The target is bacterial biotin carboxylase.

Target sequence: MEEMRSIHSVMPYSGASSAMGNSHDHATRSELGRRIARLCNAEFLEAGRNGFGGAAATGAGLFWIPNDVLTREEAAELGISRADQLFGGVVPRPFVGTKIVSHGLLADNAAAPPGWAHGLAARLADAVLRGFSVFSAADARAAGRLLLAHGPIRLKDVKGTAGKGQTVVATGAELDRAIADIPPPDLAGHGLVIEQNLEDVVTYSVGTVSLFGQTIAYWGTQRLTLDNHGEVAYGGSQLHCVRGGFAALKRQLLAPELAEAVDKAARYDRALFDAYPGLFASRRNYDVALGRDGQGRQRIGVLEQSWRAGGASGAEMLAFEAFAAQPDRAAITCATVEVYGDVDAAPPEAALYYSGVDPVVGPLSKYAVEL

Starting minibinder, 71 residues: MIKKDPKLYKFFKEVFKNFRNLSEEEQLEEALKLAKKIRLDNSKYNQHQLAELAVEMLKKYPDKTFDEVIK

This is the structural model for those sequences.
């Protein structure tokens, strides 16, 4: 008798461009993988440097946990062609995995990467904030000036990995200086988001995870912490999870603004997956902002997507585990917590993801807990 | 780095210096007002997240100045 999917092995994957020295992230993905393997009665295989490249089997029975969204080429190398083969997502082109897809171009003939879906912006217009995606300094200046007519604007670096990738400007002179600080190859290659700025912002996480024929959906919030170097860092998420997809989440008794955030995330999700053939994902997270524009009016819009394992994935997994153990349960509130400076911060009942001294970031505990 | 971001540094330093004796609810209110006043908007983190962090740090470090907390 063959089991559903016939998953035999669960494996982590790190691409050639993965962040170096991040052993706590690898440990986190390994623990996520062990838990997924238990849910589907498979073996967890820690990827060795040589065992993966030389003996990489493809096809049935493998389930992958990538450290980042996969390109079409990477997915093909791993034998990934369906969302039920990974915890994460596959994009047909690298730019599709970035926030640059959230807005349209200044004009149809504007600079853009090959494969840009020109009709997508119209479908996203009422799910995102006012903005443009630009790939040249001239377009950045022109788009920025159009938006400045309505108040301050935010320039968002697509590669914002340095902890500082956004600049708020209120005048054309500030805009020009901010654009001048962007290396031309980065602007042409990755683009820039130019977006209306909001005041009094609250950000929601809204998402779904589908594993082994089961779907959960959630909304949540994120909190910050200080890392061991005195820098602001992600400190965890609190997720309100339900069994089912976006429709099940919408049936919850949500405050009106939260219900709108959920609806906009669902519309954004549908629009993206319709616009890009070859895009698929088992984990779909959207950050949704609620705030006030330059005229004091409330605005709600999706900021970006994540089709990969993220900081909240320990809470997502805890919800899956709880729903599997309790078939009649329809909802759970879970949290992830990251505590710097204390390797033993996790309570005894917590799902432990990391406890140790990371060679780069120092002492750290990472865990998930039901609330 | 907070030390190299004048607005972030000023924000946290002010909260630690002047808001410690307020209730937790008042700390958050005053931190949000301060974040708006100094236009704390250069970070990828929103003002509410940063205000919540500042309040949590006051709670976690009741006997330290901000400079002592970040070294």
């Amino acid at each position: 008798m063959e089991e559903m999917r016939s998953i035999h092995s669960v494996m982590p994957y790190s691409g050639a461009s993965s962040a170096m020295g991040n052993s706590h992230d690898h440990a986190t993905r390994s623990e996520l993988g062990r838990r997924i393997a238990r849910l589907c009665n498979a073996e967890f295989l820690e990827a060795g440097r040589n065992g993966f490249g030389g003996a990489a089997a493809t096809g049935a029975g493998l389930f992958w946990i990538p450290n980042d969204v996969l390109t079409r080429e990477e997915a093909a190398e791993l034998g990934i062609s369906r969302a039920d083969q990974l915890f994460g997502g596959v994009v047909p082109r690298p730019f599709v995995g970035t926030k640059i897809v959230s807005h349209g171009l200044l004009a149809d003939n504007a600079a853009a990467p090959p494969g840009w879906a020109h009709g997508l912006a119209a479908r996203l217009a009422d799910a995102v904030l006012r903005g443009f995606s630009v790939f040249s300094a001239a377009d950045a200046r022109a788009a920025g000036r159009l938006l400045l007519a309505h108040g301050p604007i935010r320039l968002k670096d697509v590669k914002g990995t340095a902890g500082k990738g956004q600049t708020v400007v209120a005048t054309g002179a500030e805009l020009d200086r901010a654009i001048a600080d962007i290396p031309p190859p980065d602007l042409a290659g990755h683009g820039l988001v130019i977006e209306q700025n909001l005041e009094d912002v609250v950000t929601y996480s809204v998402g779904t995870v589908s594993l082994f024929g089961q779907t959960i959906a959630y909304w949540g919030t994120q909190r910050l912490t200080l890392d061991n170097h005195g820098e602001v860092a992600y400190g965890g998420s609190q997720l309100h999870c339900v069994r089912g997809g976006f429709a099940a989440l919408k049936r919850q008794l949500l405050a009106p603004e939260l219900a709108e955030a959920v609806d906009k995330a669902a519309r954004y999700d549908r629009a993206l997956f319709d616009a890009y053939p070859g895009l698929f994902a088992s984990r779909r997270n959207y950050d949704v902002a609620l705030g006030r524009d330059g005229q004091g009016r409330q605005r709600i819009g999706v900021l970006e997507q994540s089709w990969r394992a993220g900081g909240a994935s320990g809470a997502e997994m805890l919800a899956f585990e709880a729903f599997a153990a309790q078939p009649d349960r329809a909802a759970i509130t879970c949290a992830t917590v990251e505590v710097y400076g204390d390797v033993d911060a996790a309570p005894p009942e917590a799902a432990l993801y990391y406890s140790g001294v990371d060679p780069v970031v120092g002492p750290l505990s990472k865990y998930a807990v039901e609330l | 780095m907070i030390k190299k971001d004048p607005k972030l540094y000023k924000f946290f330093k002010e909260v630690f210096k002047n808001f410690r004796n307020l209730s937790e609810e008042e700390q958050l209110e005053e931190a949000l007002k301060l974040a708006k006043k100094i236009r704390l908007d250069n970070s990828k983190y929103n003002q509410h997240q940063l205000a919540e962090l500042a309040v949590e740090m006051l709670k976690k470090y009741p006997d330290k100045t901000f400079d002592e907390v970040i070294k």

All structures and outcomes here are computed, so any change in binding is a prediction and not a measurement.

What does Ile70Tyr do to the starting binder, whose Ile70, in helix 4, rests against the target's Gly230? The mutant ranks worse, and the starting design remains the current lead. Tyrosine still lies against Gly230, so the contacts offer no clear explanation, though a broad ring may fit less well there.

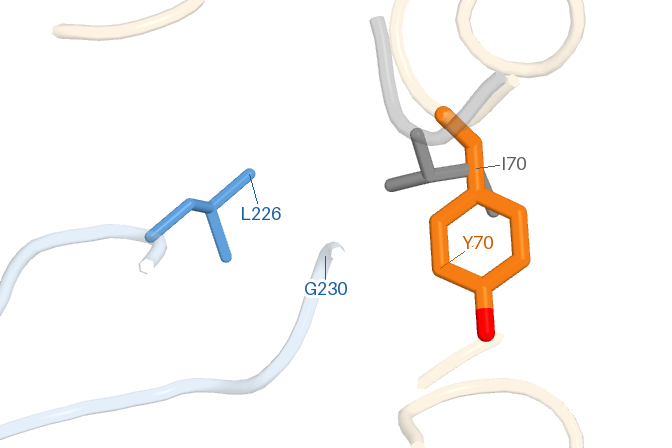
Ile70Tyr beside target Leu226 and Gly230, with the old side chain gray, the new one orange and target residues blue. Throughout, dashed lines are the polar contacts of just the one model drawn; the text goes by what most predictions agree on, which may be fewer bonds.

How does Leu28Lys/Tyr45Phe fare, given that Leu28 in helix 2 has no lasting target contact and the loop residue Tyr45 sits on the target's Leu224 and Val232? The predicted effect is negative. Phe45 keeps both partners and Lys28 finds none, while binder Ser43 loses its backbone hydrogen bond to target Arg154. Either the missing hydroxyl or the new charge in helix 2 could be responsible.

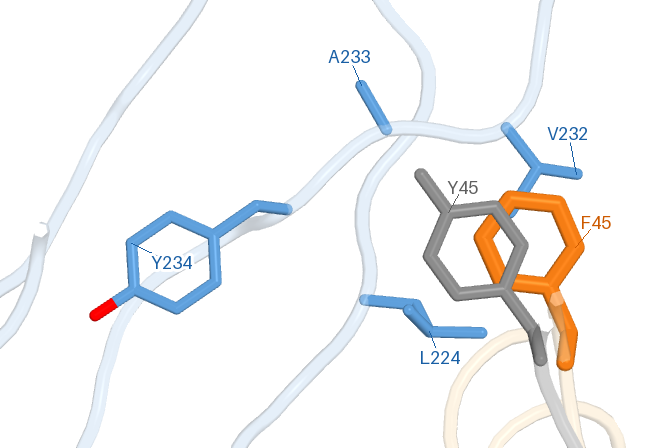
Tyr45Phe with target Leu224, Val232, Ala233 and Tyr234.

What follows from Asn46Ser, where the loop asparagine touches the target's Val201 and hydrogen-bonds to its Thr203? The modelled interface improves, and this mutant becomes the current lead. Serine stays against Val201 without the bond to Thr203. That bond is apparently dispensable, and a smaller side chain may settle more easily here.

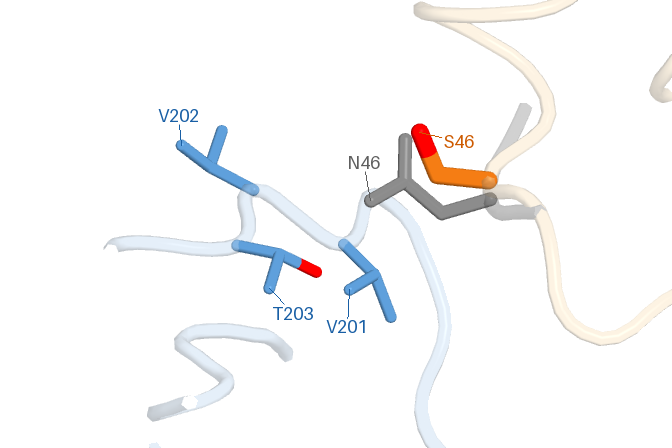
Asn46Ser with target Val201, Val202 and Thr203.

What about Glu56Leu/Ile70Val, when Glu56 in helix 3 has no regular partner on the target and Ile70 meets its Gly230? This mutant is expected to be a much weaker binder. Leu56 only grazes target Leu224, and the shorter Val70 hardly reaches Gly230. Thinner packing and the loss of a probably exposed charge may both contribute.

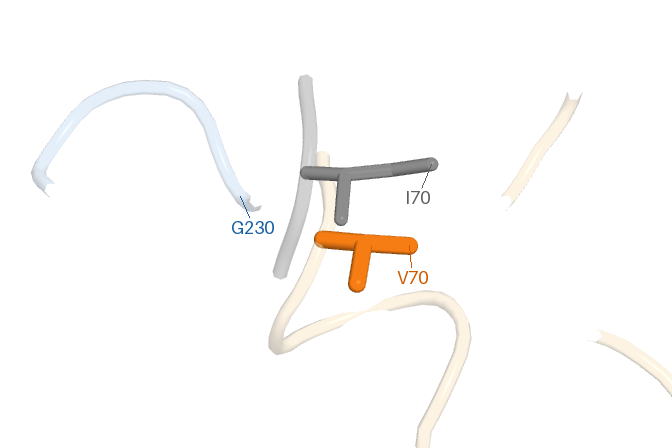
Ile70Val with target Gly230.

How does Ser46Arg change matters, with the serine lying against the target's Val201? The modelled interface deteriorates. Arginine keeps that contact but brings its positive charge close to the target's Arg154. Repulsion is a likely cause, and the result again suggests that this position suits a small residue.

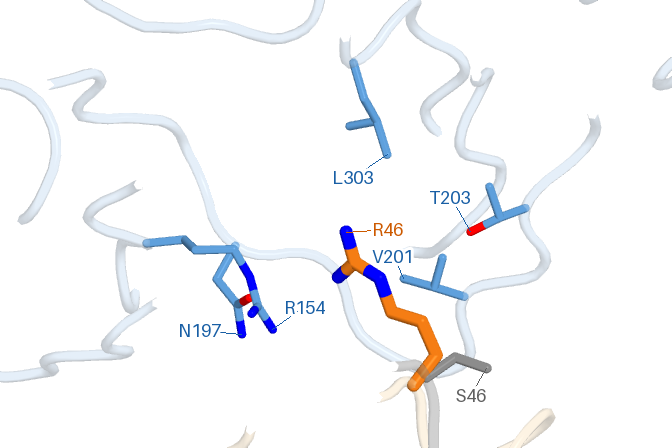
Ser46Arg with target Arg154, Asn197, Val201, Thr203 and Leu303.

What happens with Ile70Met, which replaces the isoleucine resting on the target's Gly230? The mutant ranks far worse. Methionine still touches Gly230, but the binder's Asp41 loses its backbone hydrogen bond to target Arg154, and its Leu50 leaves target Val232. Isoleucine's particular size and branched shape may help seat the whole binder.

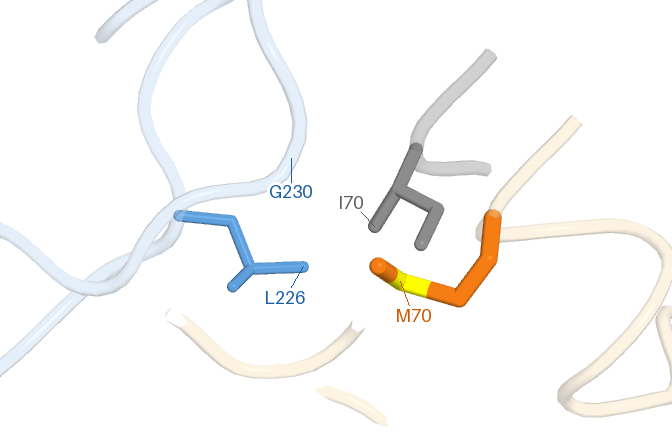
Ile70Met with target Leu226 and Gly230.

What is the effect of Tyr45Trp, at the ring that covers the target's Leu224 and Val232? A stronger binder is expected, and the mutant takes over as the current lead. Tryptophan holds both contacts, and Phe12 in the binder's helix 1 now also reaches Val232. The larger ring probably covers this hydrophobic patch more fully.

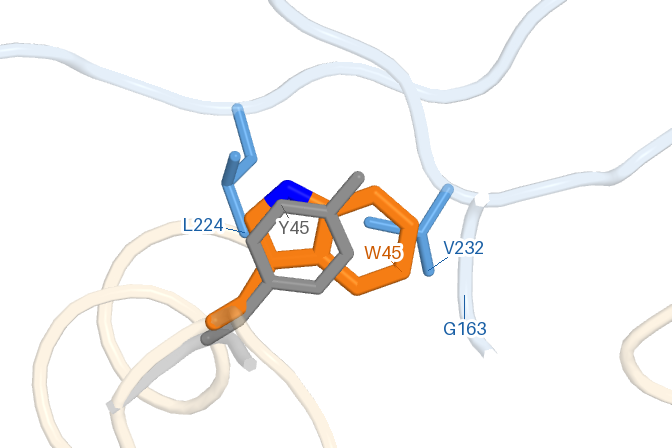
Tyr45Trp with target Gly163, Leu224 and Val232.

How does Ser43Gly turn out, given that this loop serine hydrogen-bonds through its backbone to the target's Arg154? The predicted effect is negative. Glycine merely brushes target Arg154, Gly163 and Gln166. Binder Asp41 gains a salt bridge to Arg154 but loses its backbone bond to it, along with its contact with target Val168. Glycine's flexibility may loosen a loop whose backbone needs precise placement.

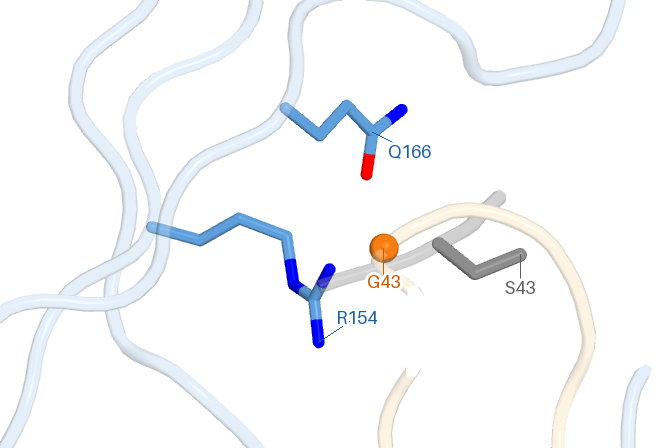
Ser43Gly with target Arg154 and Gln166.

What comes of His48Phe/Leu53Phe in helix 3, where His48 skims the target's Val201 and Leu53 nestles against its Leu224, Thr225 and Val232? The mutant ranks worse. Phe48 reaches target Val202, and Phe53 trades Val232 for target Leu226. Meanwhile, binder Ile2 loses a backbone hydrogen bond to target Glu231, and Ile70 leaves target Gly230. The added bulk may displace neighbouring contacts, though neither ring can be singled out.

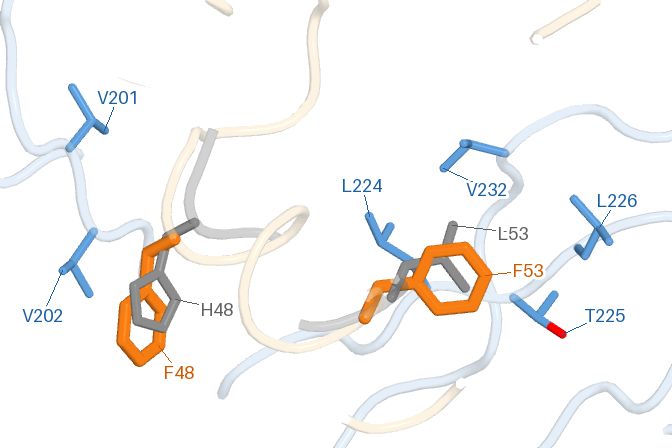
His48Phe/Leu53Phe with target Val201, Val202, Leu224, Thr225, Leu226 and Val232.

Where does Phe12Met lead, with the phenylalanine leaning on the target's Val232? The modelled interface deteriorates sharply. Methionine makes no lasting target contact, and binder Asp41 lets go of target Arg154 and Val168. The rigid phenyl ring probably fills its space and supports the surrounding interface in a way a flexible chain cannot.

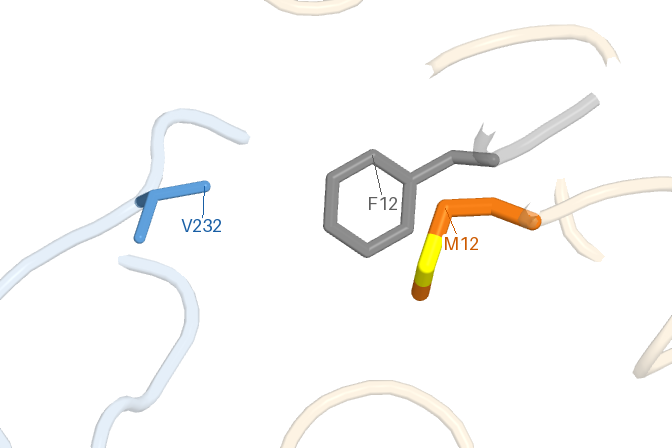
Phe12Met with target Val232.

How does Leu50Tyr/Phe66Leu compare, when Leu50 in helix 3 contacts the target's Leu224 and Val232, and Phe66 in helix 4 has no steady target partner? The predicted effect is positive, making this the current lead. Tyr50 keeps both contacts, while Leu66 stays off the target and Trp45 leaves Val232. The backbone hydrogen bond from binder Ile2 moves from target Glu231 to the backbone of Gly230, and binder Gln49 gains a bond to the backbone of target Gln222. Tyrosine may fill the patch better, but its contribution cannot be separated from that of Leu66.

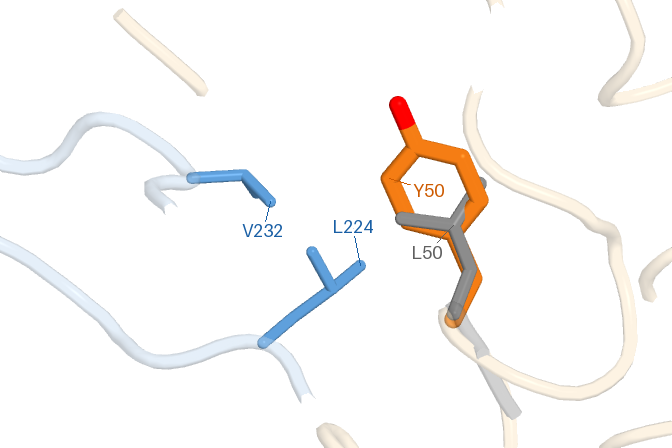
Leu50Tyr with target Leu224 and Val232.

What does Asn42Trp/Gln49Lys bring, given that the loop residue Asn42 lightly touches the target's Gly163 and Gln166, and Gln49 in helix 3 meets its Leu224 and bonds to its Gln222 backbone? A much weaker binder is expected. Lys49 preserves those contacts, and Trp42 lies against target Arg154, Leu198 and Val201, hydrogen-bonding to the Leu198 backbone. Yet binder Asp41 and Ser43 both lose their backbone bonds to Arg154, and Ile2 loses its bond to target Gly230. These losses seem to outweigh the new packing, whichever mutation causes them.

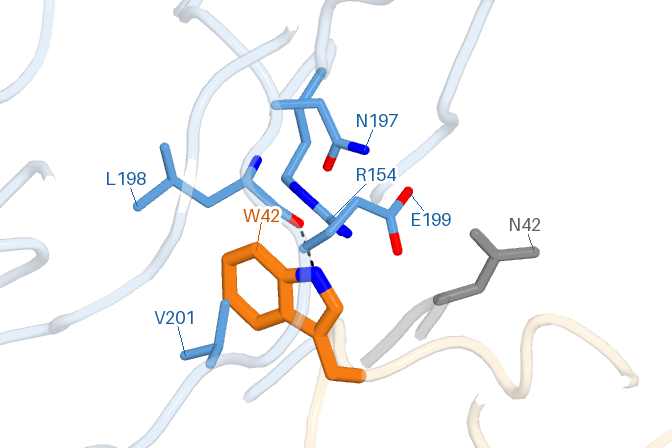
Asn42Trp with target Arg154, Asn197, Leu198, Glu199 and Val201, the old binder laid onto the new pose.

What results from Asp41Ser/Ser46Asn, where the loop residue Asp41 has a backbone hydrogen bond to the target's Arg154 and touches its Val168, and Ser46 meets its Val201? The mutant ranks far worse. Ser41 scarcely contacts Arg154, while Asn46 sits on target Val201 and Val202. The salt bridge from binder Lys36 to target Asp200 also disappears. Asparagine has already ranked below serine at position 46, and removing a negative charge near Arg154 may add to the cost.

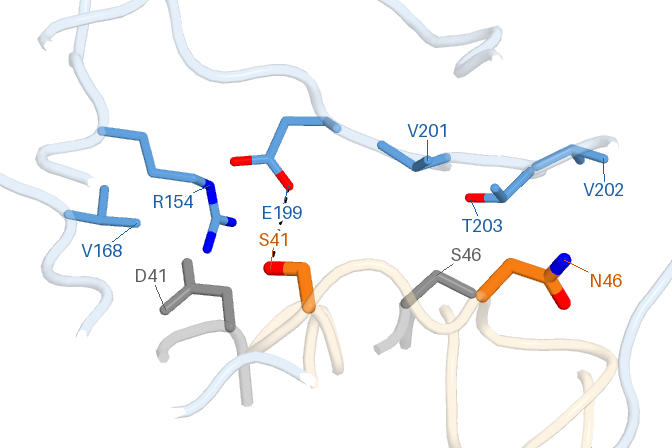
Asp41Ser/Ser46Asn with target Arg154, Val168, Glu199, Val201, Val202 and Thr203.

How does Phe12Trp/Gln49Val perform, with Phe12 on the target's Val232 and Gln49 engaging its Leu224 and Gln222 backbone? The predicted effect is strongly negative. The binder shifts position, and Trp12 lies against target Leu226 and Gly230, bonding to the Gly230 backbone. Val49 cannot form glutamine's hydrogen bond and only grazes Leu224. An oversized ring, the shortened side chain or both may unseat the binder.

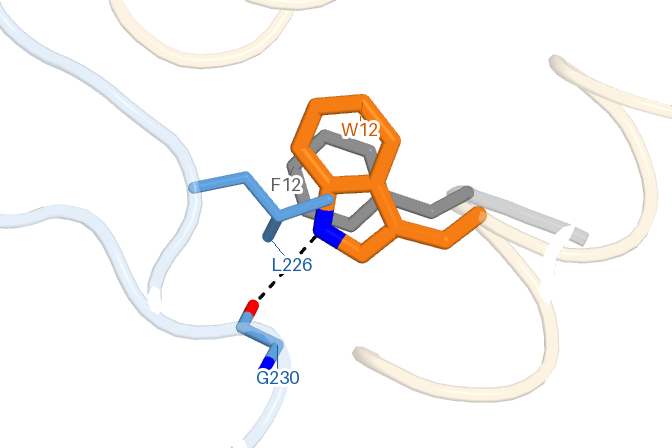
Phe12Trp with target Leu226 and Gly230, the old binder laid onto the new pose.

What does Ser43Gln do, when the serine touches the target's Gly163 and bonds through its backbone to the target's Arg154? The modelled interface deteriorates greatly. Glutamine keeps only a faint contact with Arg154, and binder Ile2 loses its bond to target Gly230. Since glycine also does worse, serine may be both small enough to fit and restrictive enough to hold the loop's shape.

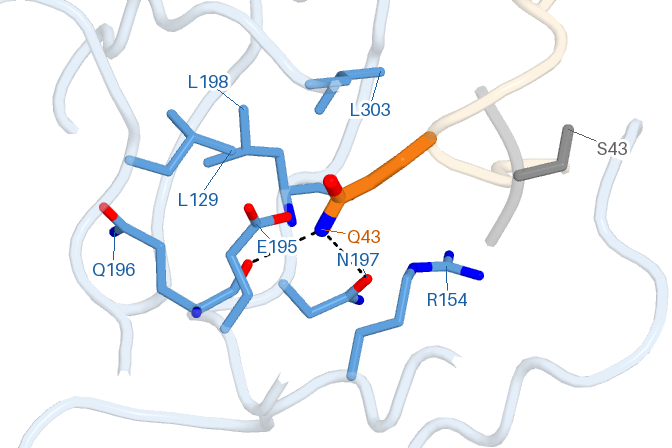
Ser43Gln with target Leu129, Arg154, Glu195, Gln196, Asn197, Leu198 and Leu303, the old binder laid onto the new pose.

The best design overall carries Tyr45Trp/Asn46Ser/Leu50Tyr/Phe66Leu. It ranks far better than the start, and its interface is predicted with confidence.

Final sequence: MIKKDPKLYKFFKEVFKNFRNLSEEEQLEEALKLAKKIRLDNSKWSQHQYAELAVEMLKKYPDKTLDEVIK

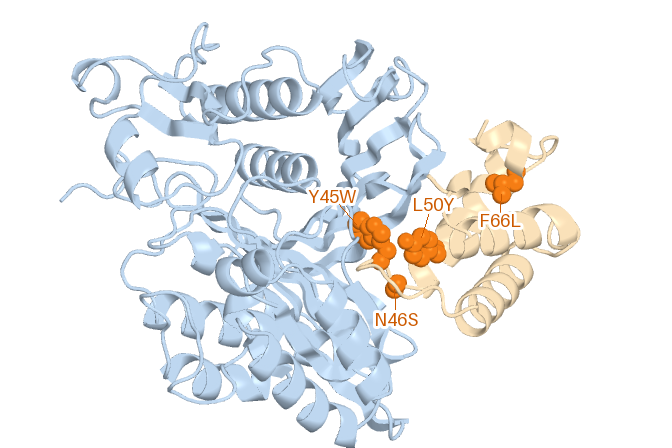
The final complex, with the target pale blue, the binder pale orange and side chains that differ from the start as orange spheres.

The predictions favor a binder that covers the target's hydrophobic patch at Leu224 and Val232 with well-fitted nonpolar side chains. On the binder, these are Phe12, Leu53, a large aromatic in Trp45, and Tyr50, which is tested only together with Leu66. Isoleucine is the preferred residue tried at position 70.

Polar contacts surround this patch. The backbones of binder Asp41 and Ser43 bond to target Arg154, binder Lys36 pairs with target Asp200, and binder Ile2 and Gln49 bond to the target backbone at Gly230 and Gln222, respectively. Serine is favored at binder positions 43 and 46. The predictions argue against a positive charge near the target's Arg154, glycine or a long side chain at binder position 43, and added bulk that gains contacts at the expense of these backbone hydrogen bonds.